An exposed loop that mixes acids with aromatic rings poses a double problem: a binder must cover the rings while replacing the water around charges and backbone groups. This site on a DNA-binding protein of the MmcQ/YjbR family, from Actinomycetes, has such a loop, with glutamates and lysines on neighbouring strands.

The target sequence: MGRSCRAVLSVGWLSVSAMTLDDVIAHCLAKPGAEESYPWGDEELVCKVGGKAFAFIGLSAKTVGVKSGVDAEDAAEWRDRFPDDITVSAYIGRYGWNRVDLGGRVPEDDVRELLDRSYDAIVAKLPKSKRPVV

The starting binder, an antibody Fv: VH: EVQLVQSGAEVKKPGESLKISCKGSGYDFTGHGIGWVRQMPGKGLEWMGIIYTLANRTRYSPSFQGQVTISADKSITTAYLQWSSLKASDTAMYYCARSNKDQRNAFKYWGQGTLVTVSS VL: DIVMTQTPLSSPVTLGQPASISCRSSQSLFDDDVGNPLSWLQQRPGQPPRLLIYKASDLASGVPDRFSGSGAGTDFTLKISRVEAEDVGVYYCMQNYNSVYTFGGGTKVEIK

The two are predicted to dock like this:
């Protein structure tokens, strides 16, 4: 048996790390049909699919806005889990959008899940003709 | 006062490399993008690409993707346009222009232009 | 790859008369966030381009109010209410939908 407990603890500790701004950008832009845009200058990168935003990446603030639920109440589950690092998005929060602080303590796997869910939610609402070919 | 000052005119031969510059002053260099525009003799304006200096991200026109390199050095508030191997068809006036976020990224400010002549 | 088509190619105008320049995009430029990202530029002989109009209809600072822009979606117009000698030059429309820029082919305004 020996030393397996030490390895497990080391792996568990090492898996808790924040996703970097560059990792978020790469993850978003790797999505099928993802388009890069800068509608308000170079402080915010907006990732779109079928002409609709699925991520608002704050390049200076190091944040990402994502659709986290169908409405504000549904999205609140994520804010309850990470109250210091996930907040309501301005103007669109009632439509289930949250803002994630990338310099905080939200694990990389949870940030990836939020990005994936946001992309999928936006694609699901696109007209069939505007959906990316998988 | 916002200014974009470009490097001087160039006379080159086909196959030579070239790097021209656009120095910005009078504003926060990282707050705005710098675009490059080509104008061939007697022709219209063509957008080549833009660098967003805060994120250090570059967008190219499809016609110029792989043909030139756009870069910036934030420490000296300077953007660059570079060719690894010039062609005679690169003979043109080259302008830099700053996107202006208050005006929906229209090009409010323009450099004076850099004339590049490529001939054998 | 939005194509911008300008008409006319040349507009000879009598001093004091109006001029009108049309620009048509190959797809709608309307964006939910920024509106219509359509600009008009003037290039006088031997000079860099100069911004006249942005956001389809907003006058840039220092531009005389005889210049006006209108339109939305795919069809845009620049008007000069009374052409003056200093208005000689080439006029370009420019779009920047989704942070990709393209220019129209230009319209030469000259005094006849």
């Amino acid at each position: 048996m020996g030393r397996s407990c030490r390895a497990v603890l080391s792996v568990g500790w090492l898996s808790v790390s924040a996703m970097t701004l560059d990792d978020v950008i790469a993850h978003c832009l790797a999505k099928p049909g993802a388009e890069e845009s800068y509608p308000w200058g170079d402080e915010e990168l907006v990732c779109k699919v079928g002409g609709k935003a699925f991520a608002f990446i704050g390049l200076s603030a190091k944040t990402v806005g994502v659709k986290s639920g169908v409405d504000a109440e549904d999205a609140a589950e994520w804010r309850d889990r990470f109250p210091d690092d996930i907040t309501v998005s301005a103007y669109i929060g009632r439509y289930g959008w949250n803002r994630v602080d990338l310099g905080g303590r939200v694990p990389e796997d949870d940030v990836r899940e939020l990005l994936d869910r946001s992309y999928d939610a936006i694609v699901a609402k696109l007209p069939k003709s505007k959906r990316p070919v998988v | 006062e916002v200014q974009l000052v470009q490097s001087g005119a160039e006379v080159k031969k086909p196959g030579e490399s070239l790097k021209i510059s656009c120095k910005g002053s009078g504003y926060d260099f990282t707050g705005h993008g710098i675009g490059w525009v080509r104008q061939m003799p007697g022709k219209g304006l063509e957008w080549m690409g833009i660098i967003y200096t805060l994120a250090n991200r570059t967008r190219y026109s499809p016609s110029f993707q792989g043909q030139v390199t756009i870069s910036a050095d934030k420490s000296i508030t300077t953007a660059y346009l570079q060719w690894s191997s010039l062609k005679a068809s690169d003979t043109a006036m080259y302008y830099c222009a700053r996107s202006n976020k208050d005006q929906r990224n229209a090009f409010k400010y323009w450099g004076q232009g850099t004339l590049v002549t490529v001939s054998s | 790859d939005i194509v911008m088509t300008q008409t006319p190619l040349s507009s000879p105008v009598t001093l004091g008369q109006p001029a009108s320049i049309s620009c048509r995009s190959s797809q709608s430029l309307f964006d939910d966030d920024v509106g219509n990202p359509l600009s008009w530029l003037q290039q006088r002989p031997g000079q860099p381009p100069r911004l006249l109009i942005y956001k389809a209809s907003d006058l840039a600072s220092g531009v005389p109010d005889r210049f006006s822009g209108s339109g939305a979606g795919t069809d845009f117009t620049l008007k000069i209410s009374r052409v003056e000698a200093e208005d000689v030059g080439v006029y370009y429309c420019m779009q920047n939908y989704n942070s990709v820029y393209t220019f129209g082919g230009g319209t030469k305004v000259e005094i006849k």

Numbering is sequential along each chain. Binder residues are marked heavy or light, and unmarked residues belong to the target. All structures and binding outcomes here are predicted, and none is measured. Each trial starts from the running best, and its changes are dropped unless stated otherwise.

## Trial 1: heavy 31, light 33

We change heavy glycine 31 to lysine and light aspartate 33 to leucine, and the prediction is greatly enhanced binding. Heavy Gly31 only grazes Asp42, whereas the lysine reaches Glu43 and forms a salt bridge. Light Asp33 holds a charge against Trp40, while leucine offers a nonpolar surface to both Trp40 and Phe56. Either match could explain the gain. Hydrogen bonds also appear from the heavy Gly33 backbone to Asp42 and from light Asn98 to Lys48. Both changes carry forward.

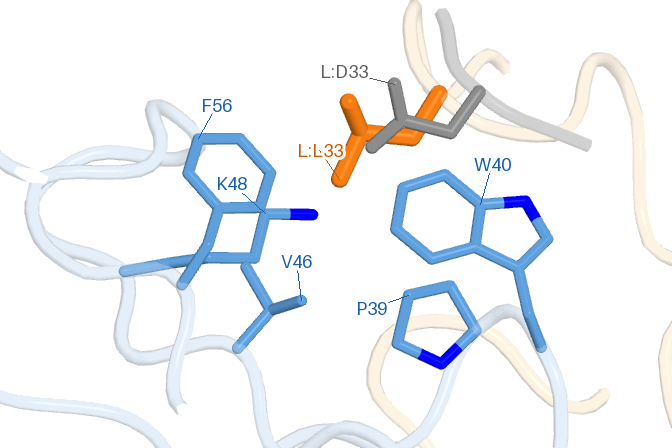
Light aspartate 33 to leucine near Pro39, Trp40 and Phe56, with the old side chain gray, the new one orange and target residues blue. The close-ups each come from a single predicted structure, whose polar contacts are dashed; the discussion ignores those that don't recur across predictions.

## Trial 2: heavy 31, light 99

With heavy lysine 31 to tyrosine and light serine 99 to threonine, the predicted hold is far looser than that of the running best. Tyrosine cannot keep the salt bridge to Glu43, and threonine adds a methyl group where serine hydrogen-bonds to the Tyr38 backbone. The variant has no reliable modelled position, so blaming the lost charge is an inference.

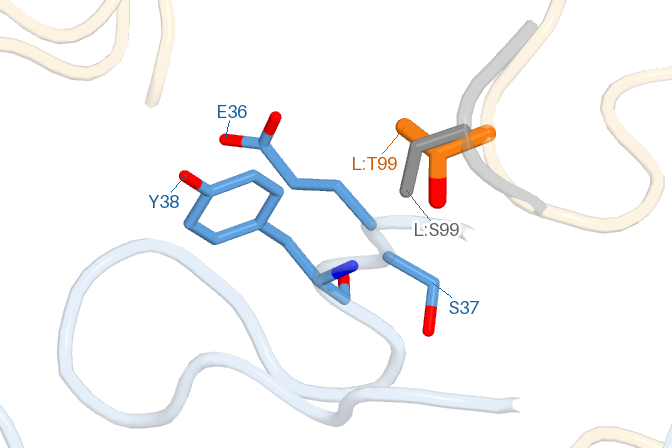
Light serine 99 to threonine, overlaid on the earlier pose beside Glu36, Ser37 and Tyr38.

## Trial 3: heavy 52, light 99

Changing heavy tyrosine 52 to leucine and light serine 99 to tyrosine is computed to be strongly unfavorable. The first removes a ring lying against Tyr38 and Asp42, and the second puts a ring where a small hydroxyl meets the Tyr38 backbone. Lost packing and crowding are both plausible, but the new arrangement is uncertain.

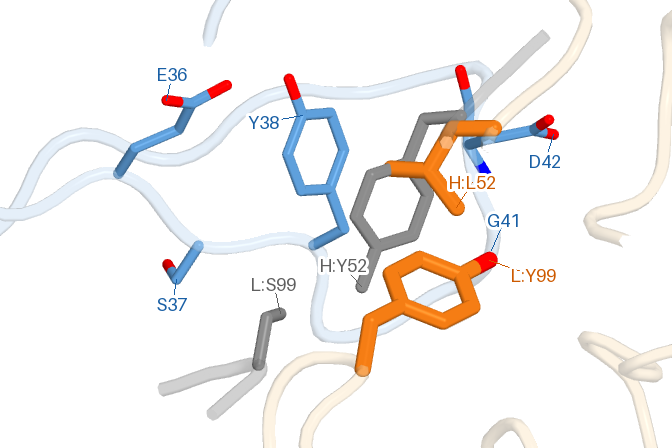
Light serine 99 to tyrosine and heavy tyrosine 52 to leucine, with Ser37, Tyr38 and Asp42.

## Trial 4: heavy 59, light 34

If heavy arginine 59 to serine and light valine 34 to tyrosine are tested together, they are expected to fall far behind the running best. Serine is probably too short to copy the arginine's hydrogen bond to the Glu36 backbone, and tyrosine may not fit where valine rests on Pro39. No dependable structure emerges to distinguish these explanations.

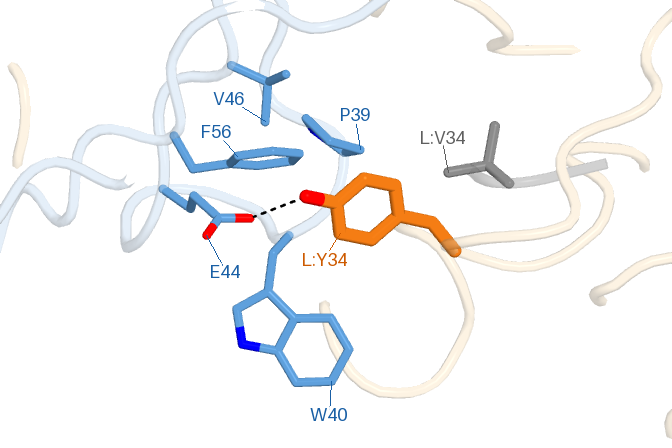
Light valine 34 to tyrosine, with Pro39, Trp40 and Phe56.

## Trial 5: heavy 57, light 31

For heavy arginine 57 to alanine with light aspartate 31 to tyrosine, the prediction is sharply reduced binding. The arginine pairs with Glu36 and contacts Tyr38, while the aspartate pairs with Lys48. The variant cannot be placed with confidence, but removing charged partners for both an acid and a base is a likely cost.

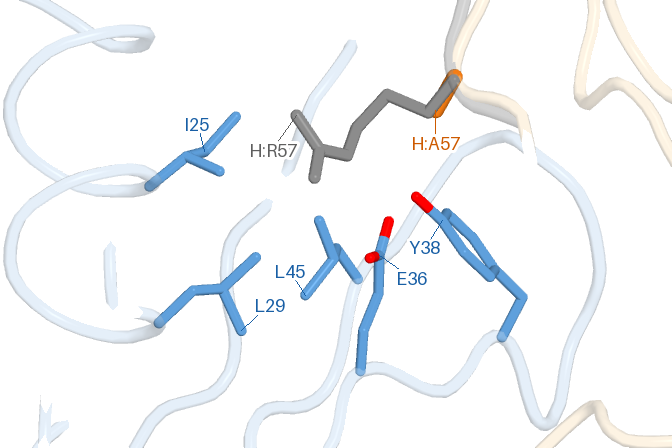
Heavy arginine 57 to alanine, overlaid on the earlier pose near Leu29, Glu36 and Tyr38.

## Trial 6: light 97 and 99

With light tyrosine 97 to leucine and light serine 99 to threonine, the modelled grip is looser than that of the running best. The tyrosine brushes Lys48 and Gly51, whereas leucine makes no lasting contact. Threonine keeps the hydrogen bond to the Tyr38 backbone and leans on that residue, while heavy Arg57 loses its packing there. These modest shifts do not reveal which change is responsible.

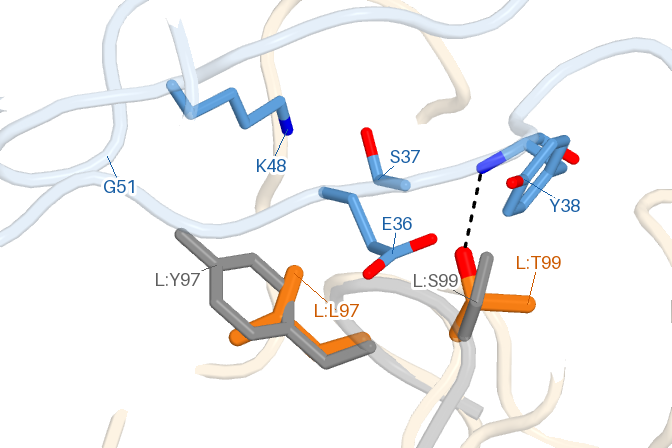
Light serine 99 to threonine and light tyrosine 97 to leucine, with Tyr38, Lys48 and Gly51.

## Trial 7: heavy 32, light 98

Changing heavy histidine 32 to arginine and light asparagine 98 to lysine is predicted to be very unfavorable. Heavy position 32 loses its backbone hydrogen bond to Asp42. Light Lys98 gains a salt bridge to Glu35 but gives up the asparagine's hydrogen bonds to Glu35 and Lys48. A neutral amide may suit a spot between opposite charges because it both donates and accepts hydrogen bonds.

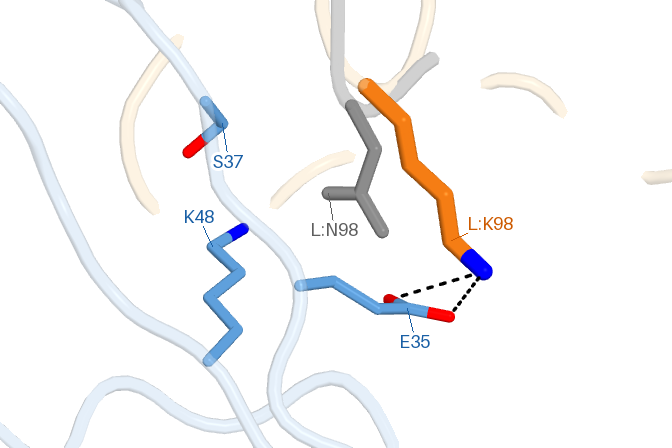
Light asparagine 98 to lysine, with Glu35, Ser37 and Lys48.

## Trial 8: heavy 33 and 59

A variant carrying heavy glycine 33 to lysine and heavy arginine 59 to asparagine is expected to trail the running best by a wide margin. The glycine backbone hydrogen-bonds to Asp42, an approach that a long side chain might obstruct despite its attractive charge. Asparagine also lacks the arginine's reach toward Glu36. Without a trustworthy pose, both ideas remain tentative.

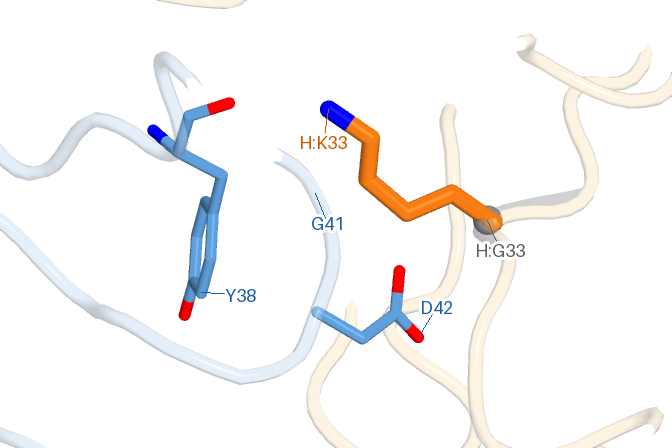
Heavy glycine 33 to lysine, overlaid on the earlier pose beside Tyr38, Gly41 and Asp42.

## Trial 9: heavy 52, light 99

We change heavy tyrosine 52 to asparagine and light serine 99 to methionine, and predicted binding drops steeply. The ring against Tyr38 and Asp42 is again removed, and methionine has no hydroxyl to offer the Tyr38 backbone. Either loss could matter, though the geometry of this complex is unresolved.

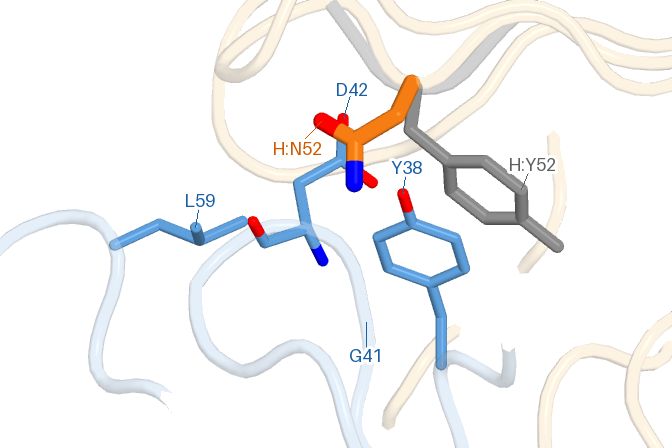
Heavy tyrosine 52 to asparagine, overlaid on the earlier pose near Tyr38, Asp42 and Leu59.

## Trial 10: heavy 54, light 32

With heavy leucine 54 to glutamate and light aspartate 32 to lysine, the computed hold is much weaker than that of the running best. The leucine lies against Asp42, Glu43, Leu59 and Ser60, so glutamate would bring an acid among acids. The new lysine would face Lys52, formerly a salt-bridge partner. Repulsion is a reasonable inference, although no convincing pose shows it.

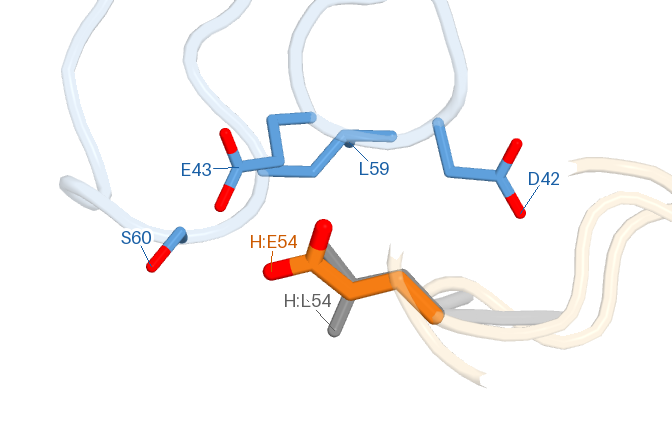
Heavy leucine 54 to glutamate, overlaid on the earlier pose beside Asp42, Glu43, Leu59 and Ser60.

## Trial 11: heavy 99, light 29

Changing heavy serine 99 to arginine and light leucine 29 to valine is predicted to be favorable. The serine makes no consistent contact, but arginine is long enough to form a salt bridge with Asp42 and a hydrogen bond to the Tyr38 backbone. Heavy Thr53 and heavy Leu54 give up hydrogen bonds to Asp42, while heavy Ala55 and heavy Arg57 gain packing. Light position 29 stays off the target, so the arginine is the likelier cause, though it is not tested alone. Both changes carry forward.

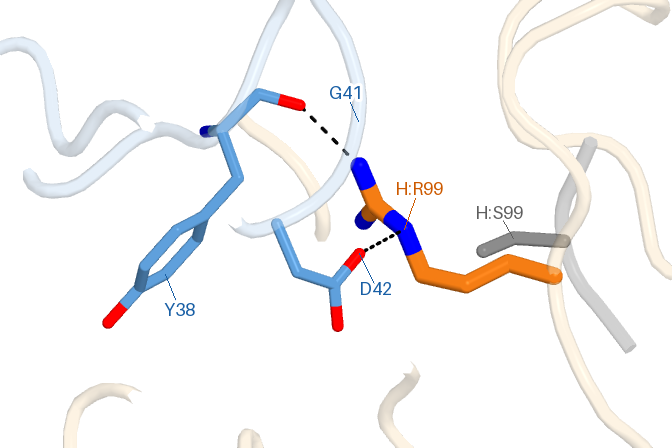
Heavy serine 99 to arginine, with Tyr38, Gly41 and Asp42.

## Trial 12: heavy 56, light 99

If heavy asparagine 56 to glycine and light serine 99 to histidine are tested, we expect them to land far behind the running best. Histidine hydrogen-bonds to the backbone of Glu36 instead of Tyr38. Heavy Arg59 loses its bond to the Glu36 backbone, and heavy Asn105 its bond to Gly41. Heavy position 56 has no stable contact either way, though glycine could loosen its loop.

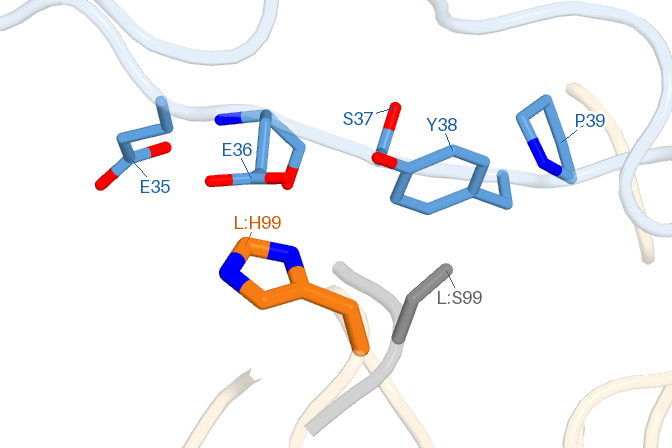
Light serine 99 to histidine, with Glu36, Ser37 and Tyr38.

## Trial 13: heavy 55 and 99

For heavy alanine 55 to tryptophan with heavy arginine 99 to serine, the prediction is much weaker binding. Tryptophan adds Ile25 to the alanine's contacts with Tyr38 and Leu59. Restoring serine, however, removes the arginine's links to Asp42 and Tyr38, and heavy Gly33 also loses its bond to Asp42. The extra nonpolar contact apparently fails to compensate, and the bulky ring may carry its own cost.

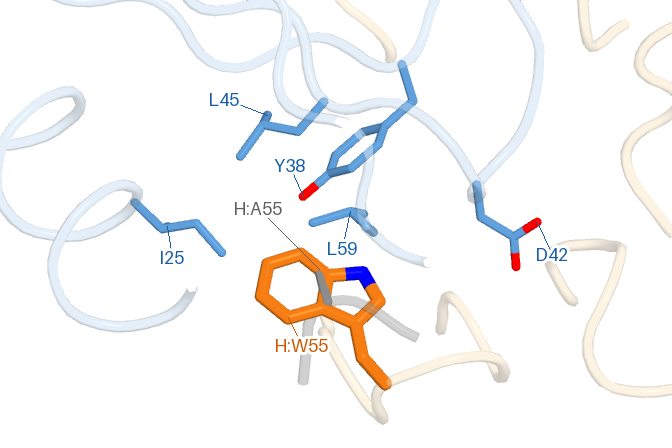
Heavy alanine 55 to tryptophan, with Ile25, Tyr38 and Leu59.

## Trial 14: heavy 33, light 99

With heavy glycine 33 to serine and light serine 99 to histidine, the predicted grip is far looser than that of the running best. Local contacts do not explain this: heavy Ser33 adds a hydrogen bond to Asp42, and histidine keeps the contacts with Ser37 and Tyr38. The cost may lie elsewhere, as heavy Arg59 loses its salt bridge to Glu36 and heavy Tyr52 its packing against Asp42.

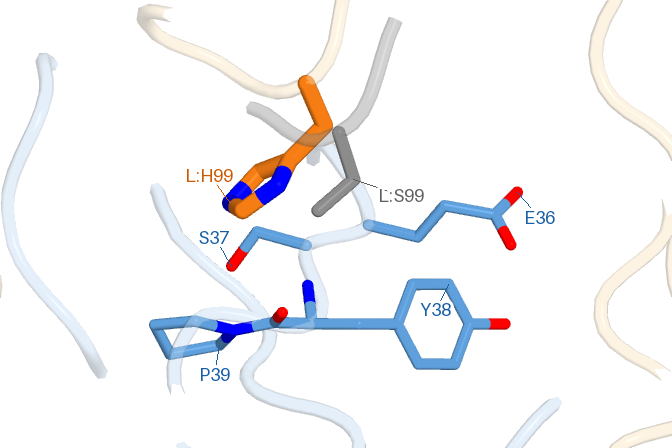
Light serine 99 to histidine, with Ser37, Tyr38 and Pro39.

## Trial 15: heavy 54 and 57

Changing heavy leucine 54 to tryptophan and heavy arginine 57 to glutamate is modelled as highly unfavorable. The arginine lies against Leu29 and pairs with Glu36, which glutamate would probably repel. Tryptophan may also be too large for the leucine's place by Glu43 and Leu59. The variant's own contacts cannot be assigned reliably.

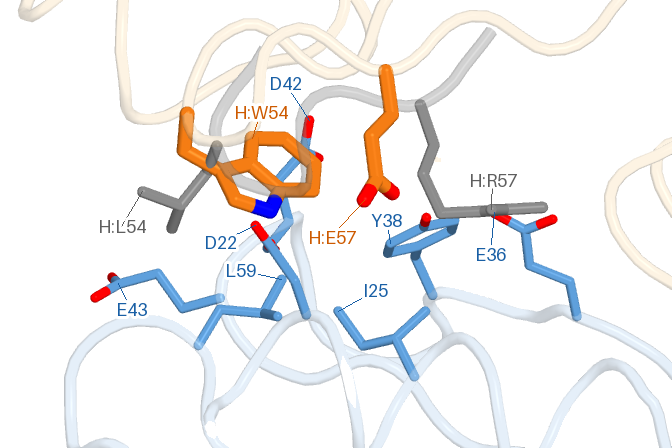
Heavy leucine 54 to tryptophan and heavy arginine 57 to glutamate, overlaid on the earlier pose near Glu36, Glu43 and Leu59.

## Trial 16: heavy 105, light 99

A variant with heavy asparagine 105 to glycine and light serine 99 to histidine is expected to come out far behind the running best. The asparagine hydrogen-bonds to the backbone of Tyr38, Pro39 and Gly41, and glycine has no side chain to do so. Histidine may add a disturbance near Ser37 and Tyr38, but no clear binding mode is found.

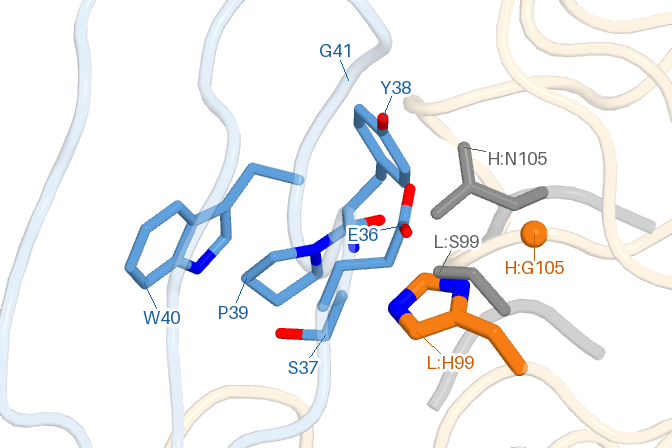
Light serine 99 to histidine and heavy asparagine 105 to glycine, with Ser37, Tyr38, Pro39 and Gly41.

## What the target wants

The overall best design comes from trial 11 and is predicted to bind far better than the start. It combines heavy glycine 31 to lysine, heavy serine 99 to arginine, light leucine 29 to valine and light aspartate 33 to leucine.

Its sequence: VH: EVQLVQSGAEVKKPGESLKISCKGSGYDFTKHGIGWVRQMPGKGLEWMGIIYTLANRTRYSPSFQGQVTISADKSITTAYLQWSSLKASDTAMYYCARRNKDQRNAFKYWGQGTLVTVSS VL: DIVMTQTPLSSPVTLGQPASISCRSSQSVFDDLVGNPLSWLQQRPGQPPRLLIYKASDLASGVPDRFSGSGAGTDFTLKISRVEAEDVGVYYCMQNYNSVYTFGGGTKVEIK

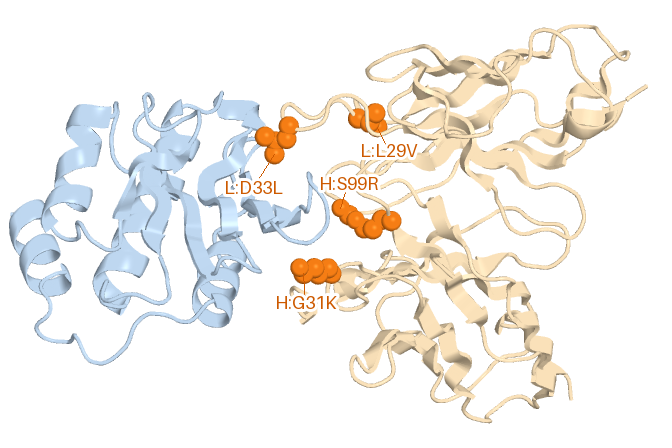
The whole final complex, with the target pale blue, the binder pale orange and side chains that differ from the start as orange spheres.

Because the changes come in pairs, preferences at single positions are inferences. The predictions favor charges matched locally: heavy Lys31 with Glu43, heavy Arg99 with Asp42, heavy Arg57 and heavy Arg59 with Glu36, light Asp31 with Lys48, and light Asp32 with Lys52. They favor moderate nonpolar side chains at light 33 and 34 over Pro39 and Trp40, and at heavy 54 and 55 by Leu59, with an aromatic ring at heavy 52 against Tyr38.

Close to the loop and its adjoining strands, they favor compact, neutral hydrogen bonders: heavy Asn105, light Asn98, light Ser99 and the backbone of heavy Gly33. They disfavor enlarging light 99 or heavy 33, placing like charges together, and trading established polar links for extra bulk.